Scientist: This site on a Francisella adeliensis lipoprotein sets a greasy helix beside a surface rich in charged and polar groups. How does an 81-residue helical minibinder satisfy both?

The target: MWWDIMLVSKYYQNTAMKKIILMTLALSVVLLTSCSNDAKKKEEQQRKCNAVYTSCNDGCAPITNPDTVTPAITTPATCTCGDPIAAGFPAGSTSTLQGACTAGAACIIRDSGGAQIGIAPVASYTAGTTTPGTTIPGETVENTQCLQNCTDALNQCSPY

The starting binder: SEEAEKIFIEGFNSLLDEENEDFVIIALRILSAVAKNKDQKDVARNIFMRVLRERLSEAKSPEERRFFRRSMRNVDKIFSQ

Colleague: We can compare mutants, each made from the best design so far, the baseline. Every structure and binding effect here is computed rather than measured.

Scientist: Consider A35Y, in a binder loop where alanine grazes target L31. Does it raise, lower or preserve binding?

Colleague: Preserves it, in the prediction. The tyrosine's position is uncertain, so its contacts offer no explanation. We keep the starting design.

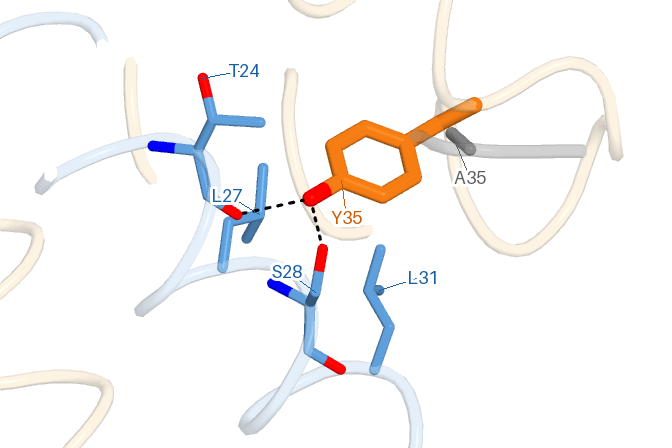
A35Y near target L27, S28 and L31, with the old side chain gray, the new one orange and target residues blue. Dashes in these pictures mark polar contacts in a single prediction; some don't hold up in repeat predictions, and the text doesn't count them.

Scientist: In binder helix 3, valine rests against target L31 and E43. Indicate which way V43K moves binding.

Colleague: Predicted binding rises, making this the baseline. Lysine retains that packing and hydrogen-bonds to the backbone of target V30, probably because its long chain can lie against leucine while presenting a polar tip.

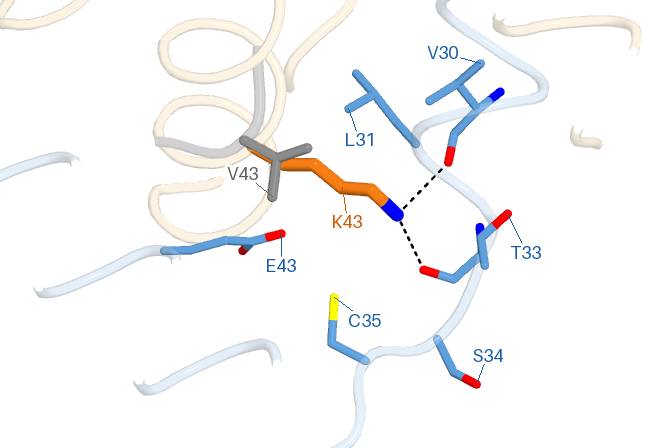
V43K with target V30, L31 and E43.

Scientist: Summarise the consequence of R53I. This helix 3 arginine lies against target L154 and hydrogen-bonds to it, N155 and S158.

Colleague: Predicted binding is essentially unaltered, so the baseline stands. Isoleucine keeps only the L154 packing, suggesting those hydrogen bonds add little net benefit.

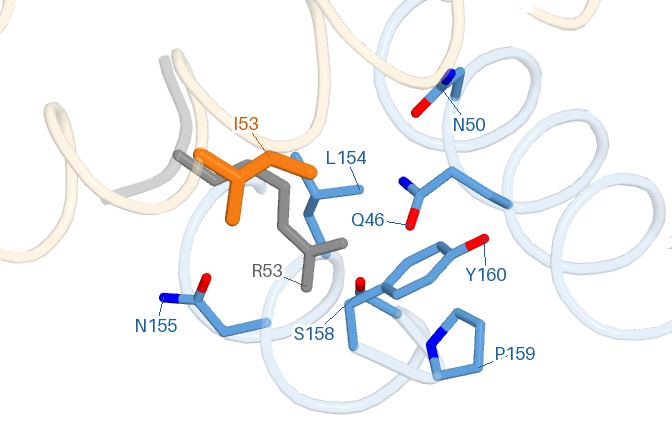
R53I with target L154, N155 and S158.

Scientist: I need a binder at least as good as the baseline. Does R53I/R66N/M72Q clear that bar? Besides the same arginine, it replaces helix 4 residues touching target E142 and Y53, respectively.

Colleague: Yes, and far surpasses it in the prediction, so all three carry forward. Isoleucine meets target N155, asparagine brushes Q148, and glutamine stays against Y53. Elsewhere, binder D39 switches its salt bridge from target K40 to R47. R53I alone changes little, so the other mutations presumably matter, but the contacts don't clearly explain the gain.

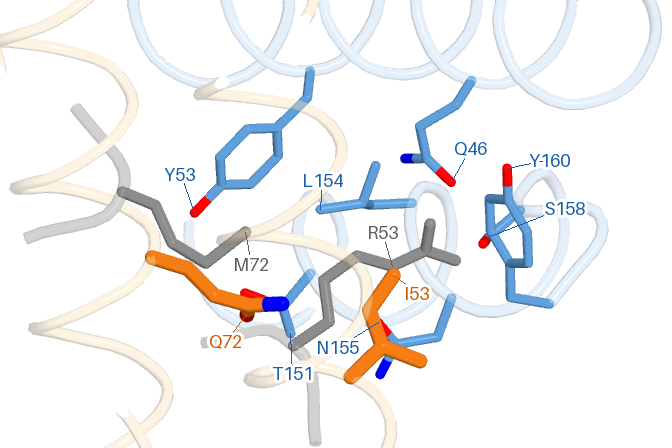
R53I and M72Q with target Y53, L154 and N155.

Scientist: If E19G replaces a loop glutamate with no lasting target contact, is the complex more or less stable?

Colleague: About equally stable, as modelled. Glycine makes no steady contact either, and the baseline stays.

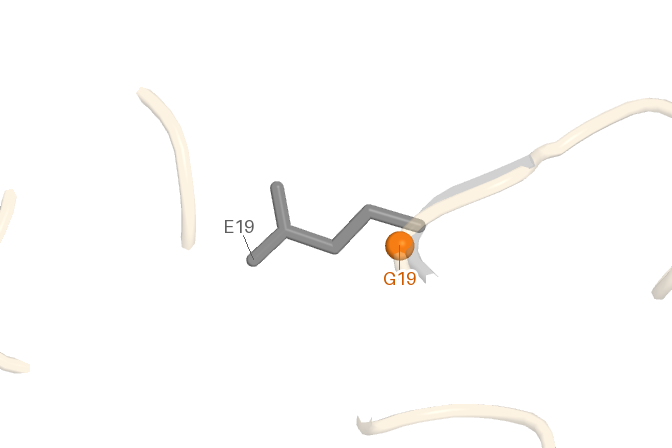
E19G, with no target residue close enough to draw.

Scientist: How does F23Y/D42M/K43A alter recognition? The helix 2 phenylalanine touches target Y12, A16 and I20; in helix 3, aspartate touches R47 and lysine L31.

Colleague: Predicted recognition worsens sharply. Tyrosine loses target I20, methionine lies against R47 without a countercharge, and alanine hardly reaches L31. Poorer packing and lost charge are both plausible causes.

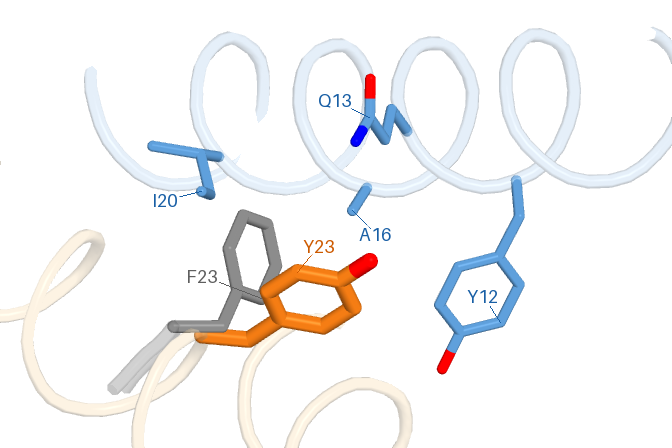
F23Y with target Y12, A16 and I20.

Scientist: Consider E19G/R45Y/R73K. The glutamate has no steady partner, and binder R45 in helix 3 touches target N50. Binder R73 in helix 4 pairs with target E142, contacts L147 and hydrogen-bonds to Y53 through its own backbone. Does binding rise, fall or hold?

Colleague: It is predicted to rise, and all three join the baseline. Tyrosine lies against target R47 and N50 and hydrogen-bonds to the A51 backbone, while lysine pairs with D58. Binder K38 and D39 now pair with target E44 and K40. Glycine remains detached and is neutral alone, pointing to the other mutations without separating them.

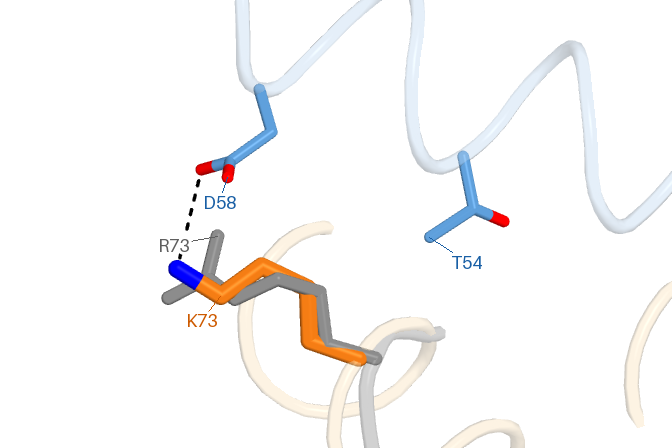
R73K with target T54 and D58, the old binder laid onto the new pose.

Scientist: Indicate the effect of S80L, where a helix 4 serine has no regular target partner.

Colleague: Predicted binding is preserved. Leucine finds nothing to bury itself against on the target, and we keep serine.

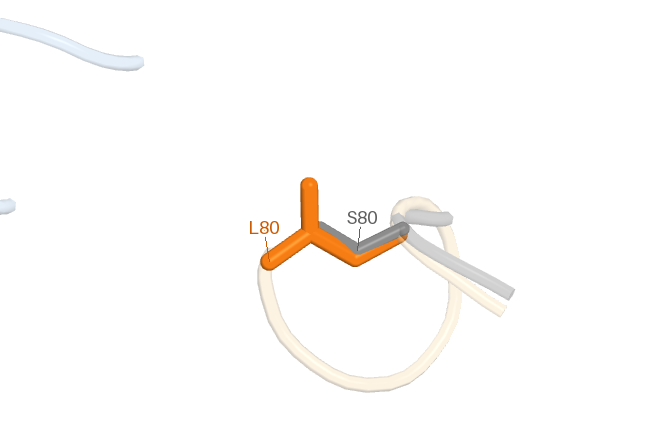
S80L, with no target residue within drawing range.

Scientist: Summarise G11N/I47F/D76G. The helix 1 glycine skims target K19 and M23, the helix 3 isoleucine skims L27 and V30, and the helix 4 aspartate touches T54.

Colleague: Essentially unaltered binding is predicted, so none is kept. Asparagine settles against target K19, L22 and M23, and phenylalanine against L27, while glycine gives up T54. Gains and losses may cancel.

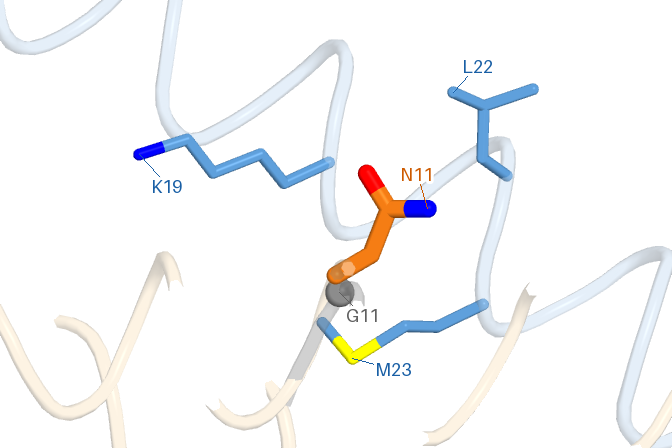
G11N with target K19, L22 and M23.

Scientist: Does A4I/L31A/D42A at least match the baseline? The helix 1 alanine touches target A26 and V29, the helix 2 leucine covers M23, T24 and L27, and the aspartate touches E43 and pairs with R47.

Colleague: No, the prediction falls far short. Isoleucine adds target V30, but the new alanines barely reach their neighbours, and binder I7 and V34 lose packing. Stripping both hydrophobic cover and a salt bridge probably outweighs the addition.

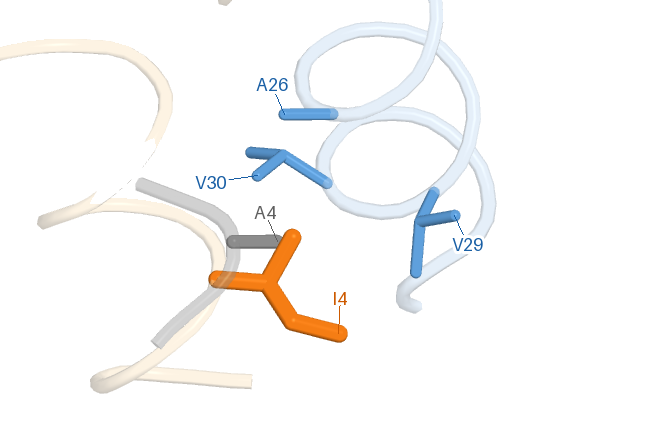
A4I with target A26, V29 and V30.

Scientist: Would I7A/Y45F/M49I make the complex more or less stable? The helix 1 isoleucine touches target L22 and A26, the tyrosine contacts R47, N50 and the A51 backbone, and the helix 3 methionine touches N50.

Colleague: Much less stable, as computed. The new isoleucine keeps target N50, but alanine only grazes A26, and phenylalanine, lacking the hydroxyl, loses the A51 hydrogen bond and most of its packing. Either loss could contribute.

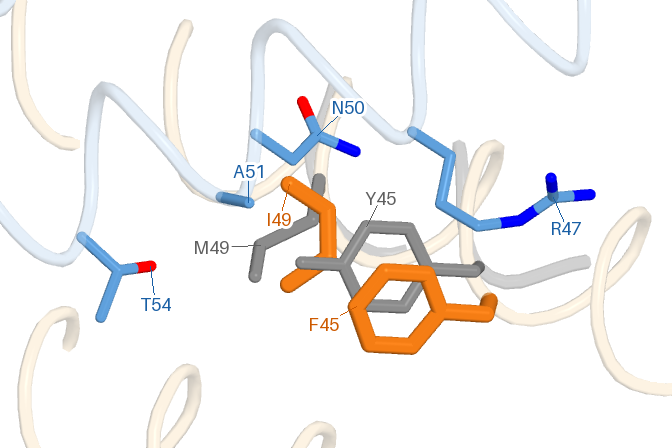
Y45F and M49I with target R47, N50 and A51.

Scientist: How does I26F/Q72A/V75A affect recognition? Neither the helix 2 isoleucine nor the helix 4 valine has steady target contacts; the glutamine brushes target Y53, T54 and N57.

Colleague: It worsens in the prediction. Phenylalanine reaches target M17 and I20, while the alanines contribute almost no contact. Binder V34 and F48 both leave target L27, so the helices may sit less snugly.

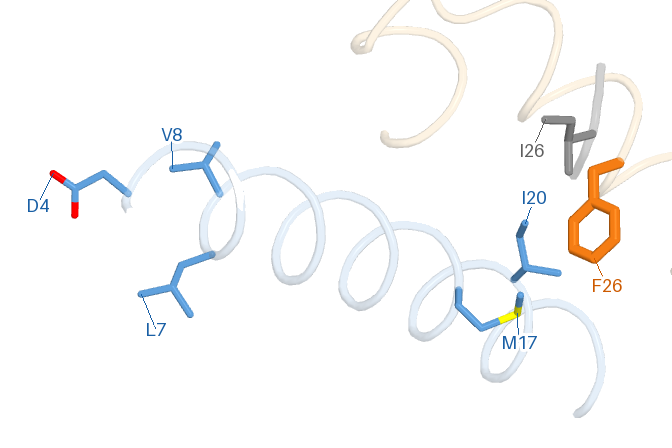
I26F with target M17 and I20.

Scientist: Consider D39E/Q40M/Y45D, all in helix 3. Aspartate pairs with target K40, glutamine touches L31, and tyrosine spans R47, N50 and A51. Is binding raised, lowered or preserved?

Colleague: Lowered, as modelled. Glutamate and methionine keep their predecessors' partners. The new aspartate pairs with target R47 but loses N50 and A51. A salt bridge may not replace the ring's reach, though the mutation isn't isolated.

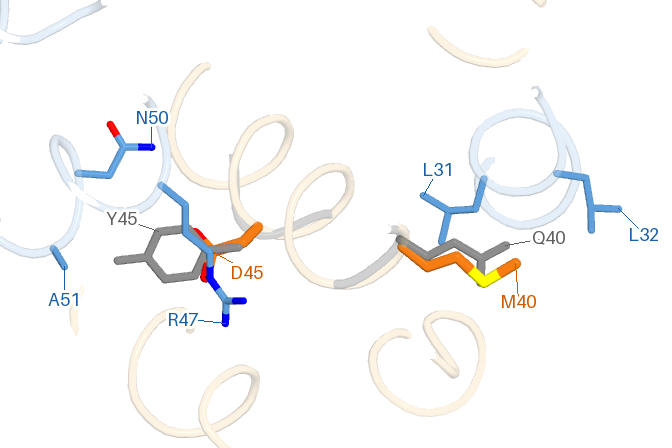
Y45D and Q40M with target L31, R47, N50 and A51.

Scientist: Indicate what A4L/Q40I/R69E does. Alanine touches target A26 and V29, glutamine touches L31, and the helix 4 arginine pairs with E142 and lies against L147.

Colleague: It greatly lowers predicted binding. Leucine keeps only target V29, isoleucine adds L27, and glutamate has no steady partner. Reversing the charge near target E142 is a likely culprit, but binder I7 and V34 also lose packing.

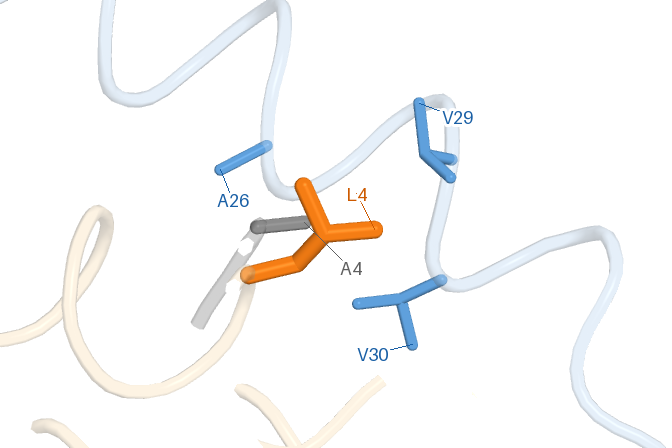
A4L with target A26, V29 and V30.

Scientist: Summarise D42E. The aspartate sits against target E43 and forms a salt bridge with R47.

Colleague: Reduced binding is predicted. Glutamate still touches target R47 but loses the bridge and approaches negative E44, which loses its pairing with binder K38. The extra methylene apparently misplaces the charge.

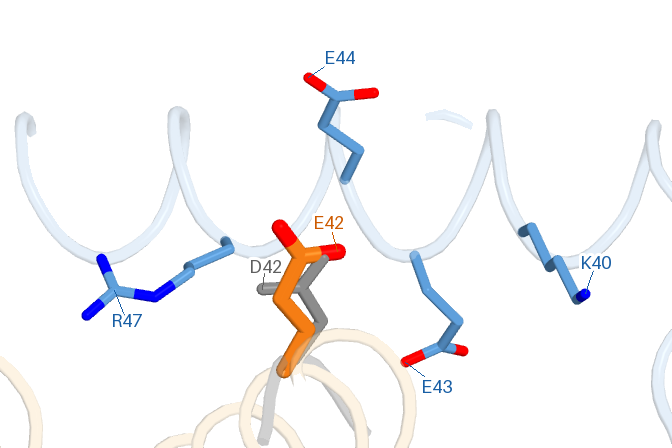
D42E with target E43, E44 and R47.

Scientist: Is S1A/I30A/A35L at least as good as the baseline? The terminal serine skims target V29, V30 and T33, the helix 2 isoleucine rests on I20, and the loop alanine grazes L31.

Colleague: No, it falls short in the prediction. Leucine gains packing on target L31 and the terminus remains peripheral, but binder A30 barely reaches target I20, and binder V34 loses L27 and S28. Helix 2 probably fits less well.

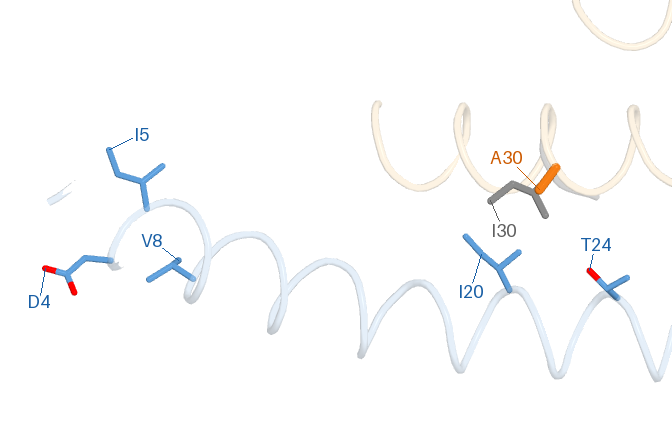
I30A with target I20 and T24.

Scientist: With G11A/M49F/Q72M, is the complex more or less stable? Glycine skims target K19 and M23, methionine touches N50, and glutamine brushes Y53, T54 and N57.

Colleague: About equally stable, by prediction, so the baseline holds. Alanine meets target L22, phenylalanine spans N50 and Y53, and methionine also reaches Y53. Packing lost around target L27 and L31 may offset these additions.

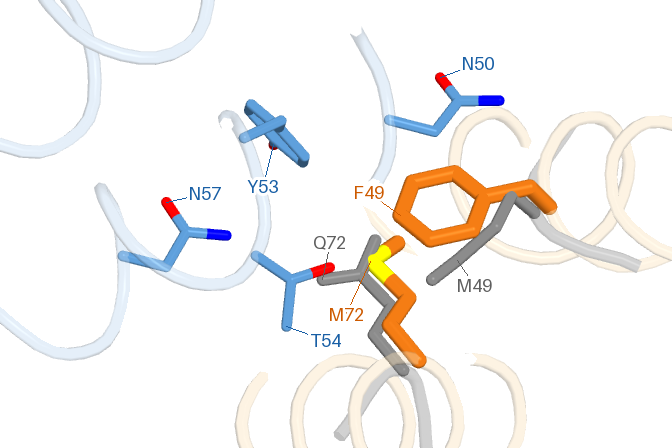
M49F and Q72M with target N50, Y53 and T54.

Scientist: How does Y45R alter recognition? That tyrosine lies against target R47 and N50 and bonds to the A51 backbone.

Colleague: Predicted recognition worsens greatly. Arginine loses target N50 and A51 and puts a positive charge beside R47. Repulsion and lost contacts probably both matter, and this single reversal supports tyrosine's part in the earlier gain.

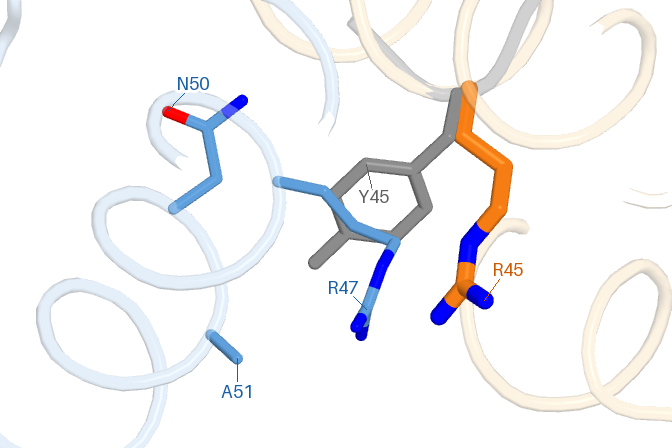
Y45R with target R47, N50 and A51.

Scientist: Which design comes out best overall?

Colleague: The one carrying E19G/V43K/R45Y/R53I/R66N/M72Q/R73K. It is predicted to bind far better than the start, with a confidently modelled interface.

Its sequence: SEEAEKIFIEGFNSLLDEGNEDFVIIALRILSAVAKNKDQKDKAYNIFMRVLIERLSEAKSPEERNFFRRSQKNVDKIFSQ

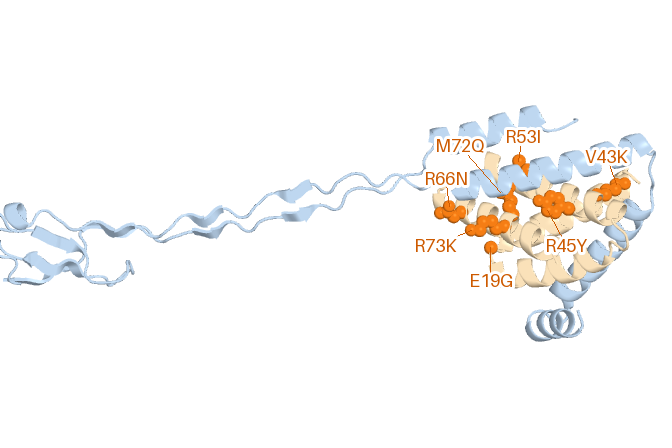
The whole final complex, with the target pale blue, the binder pale orange and side chains that differ from the start as orange spheres.

Scientist: What does this target want from a binder?

Colleague: The predictions favor hydrophobic cover along the target helix from I20 to L31, supplied by binder I7, F8, F12, I30, L31, V34 and F48. Mutants that trim this cover to alanine fare worse, though always with other mutations present.

On the polar surface, the clearest preferences are binder K43, combining packing with a backbone hydrogen bond; D42, short enough to place its charge at target R47; and Y45, offering a ring and hydroxyl along target R47 to A51. With less direct evidence, the predictions favor binder R69 and K73 opposite target E142 and D58, and binder K38 and D39 opposite target E44 and K40.

They argue against arginine at binder position 45, a longer acid at 42, and probably an acid at 69. Extra contacts bring no predicted benefit in mutants that also loosen the existing packing.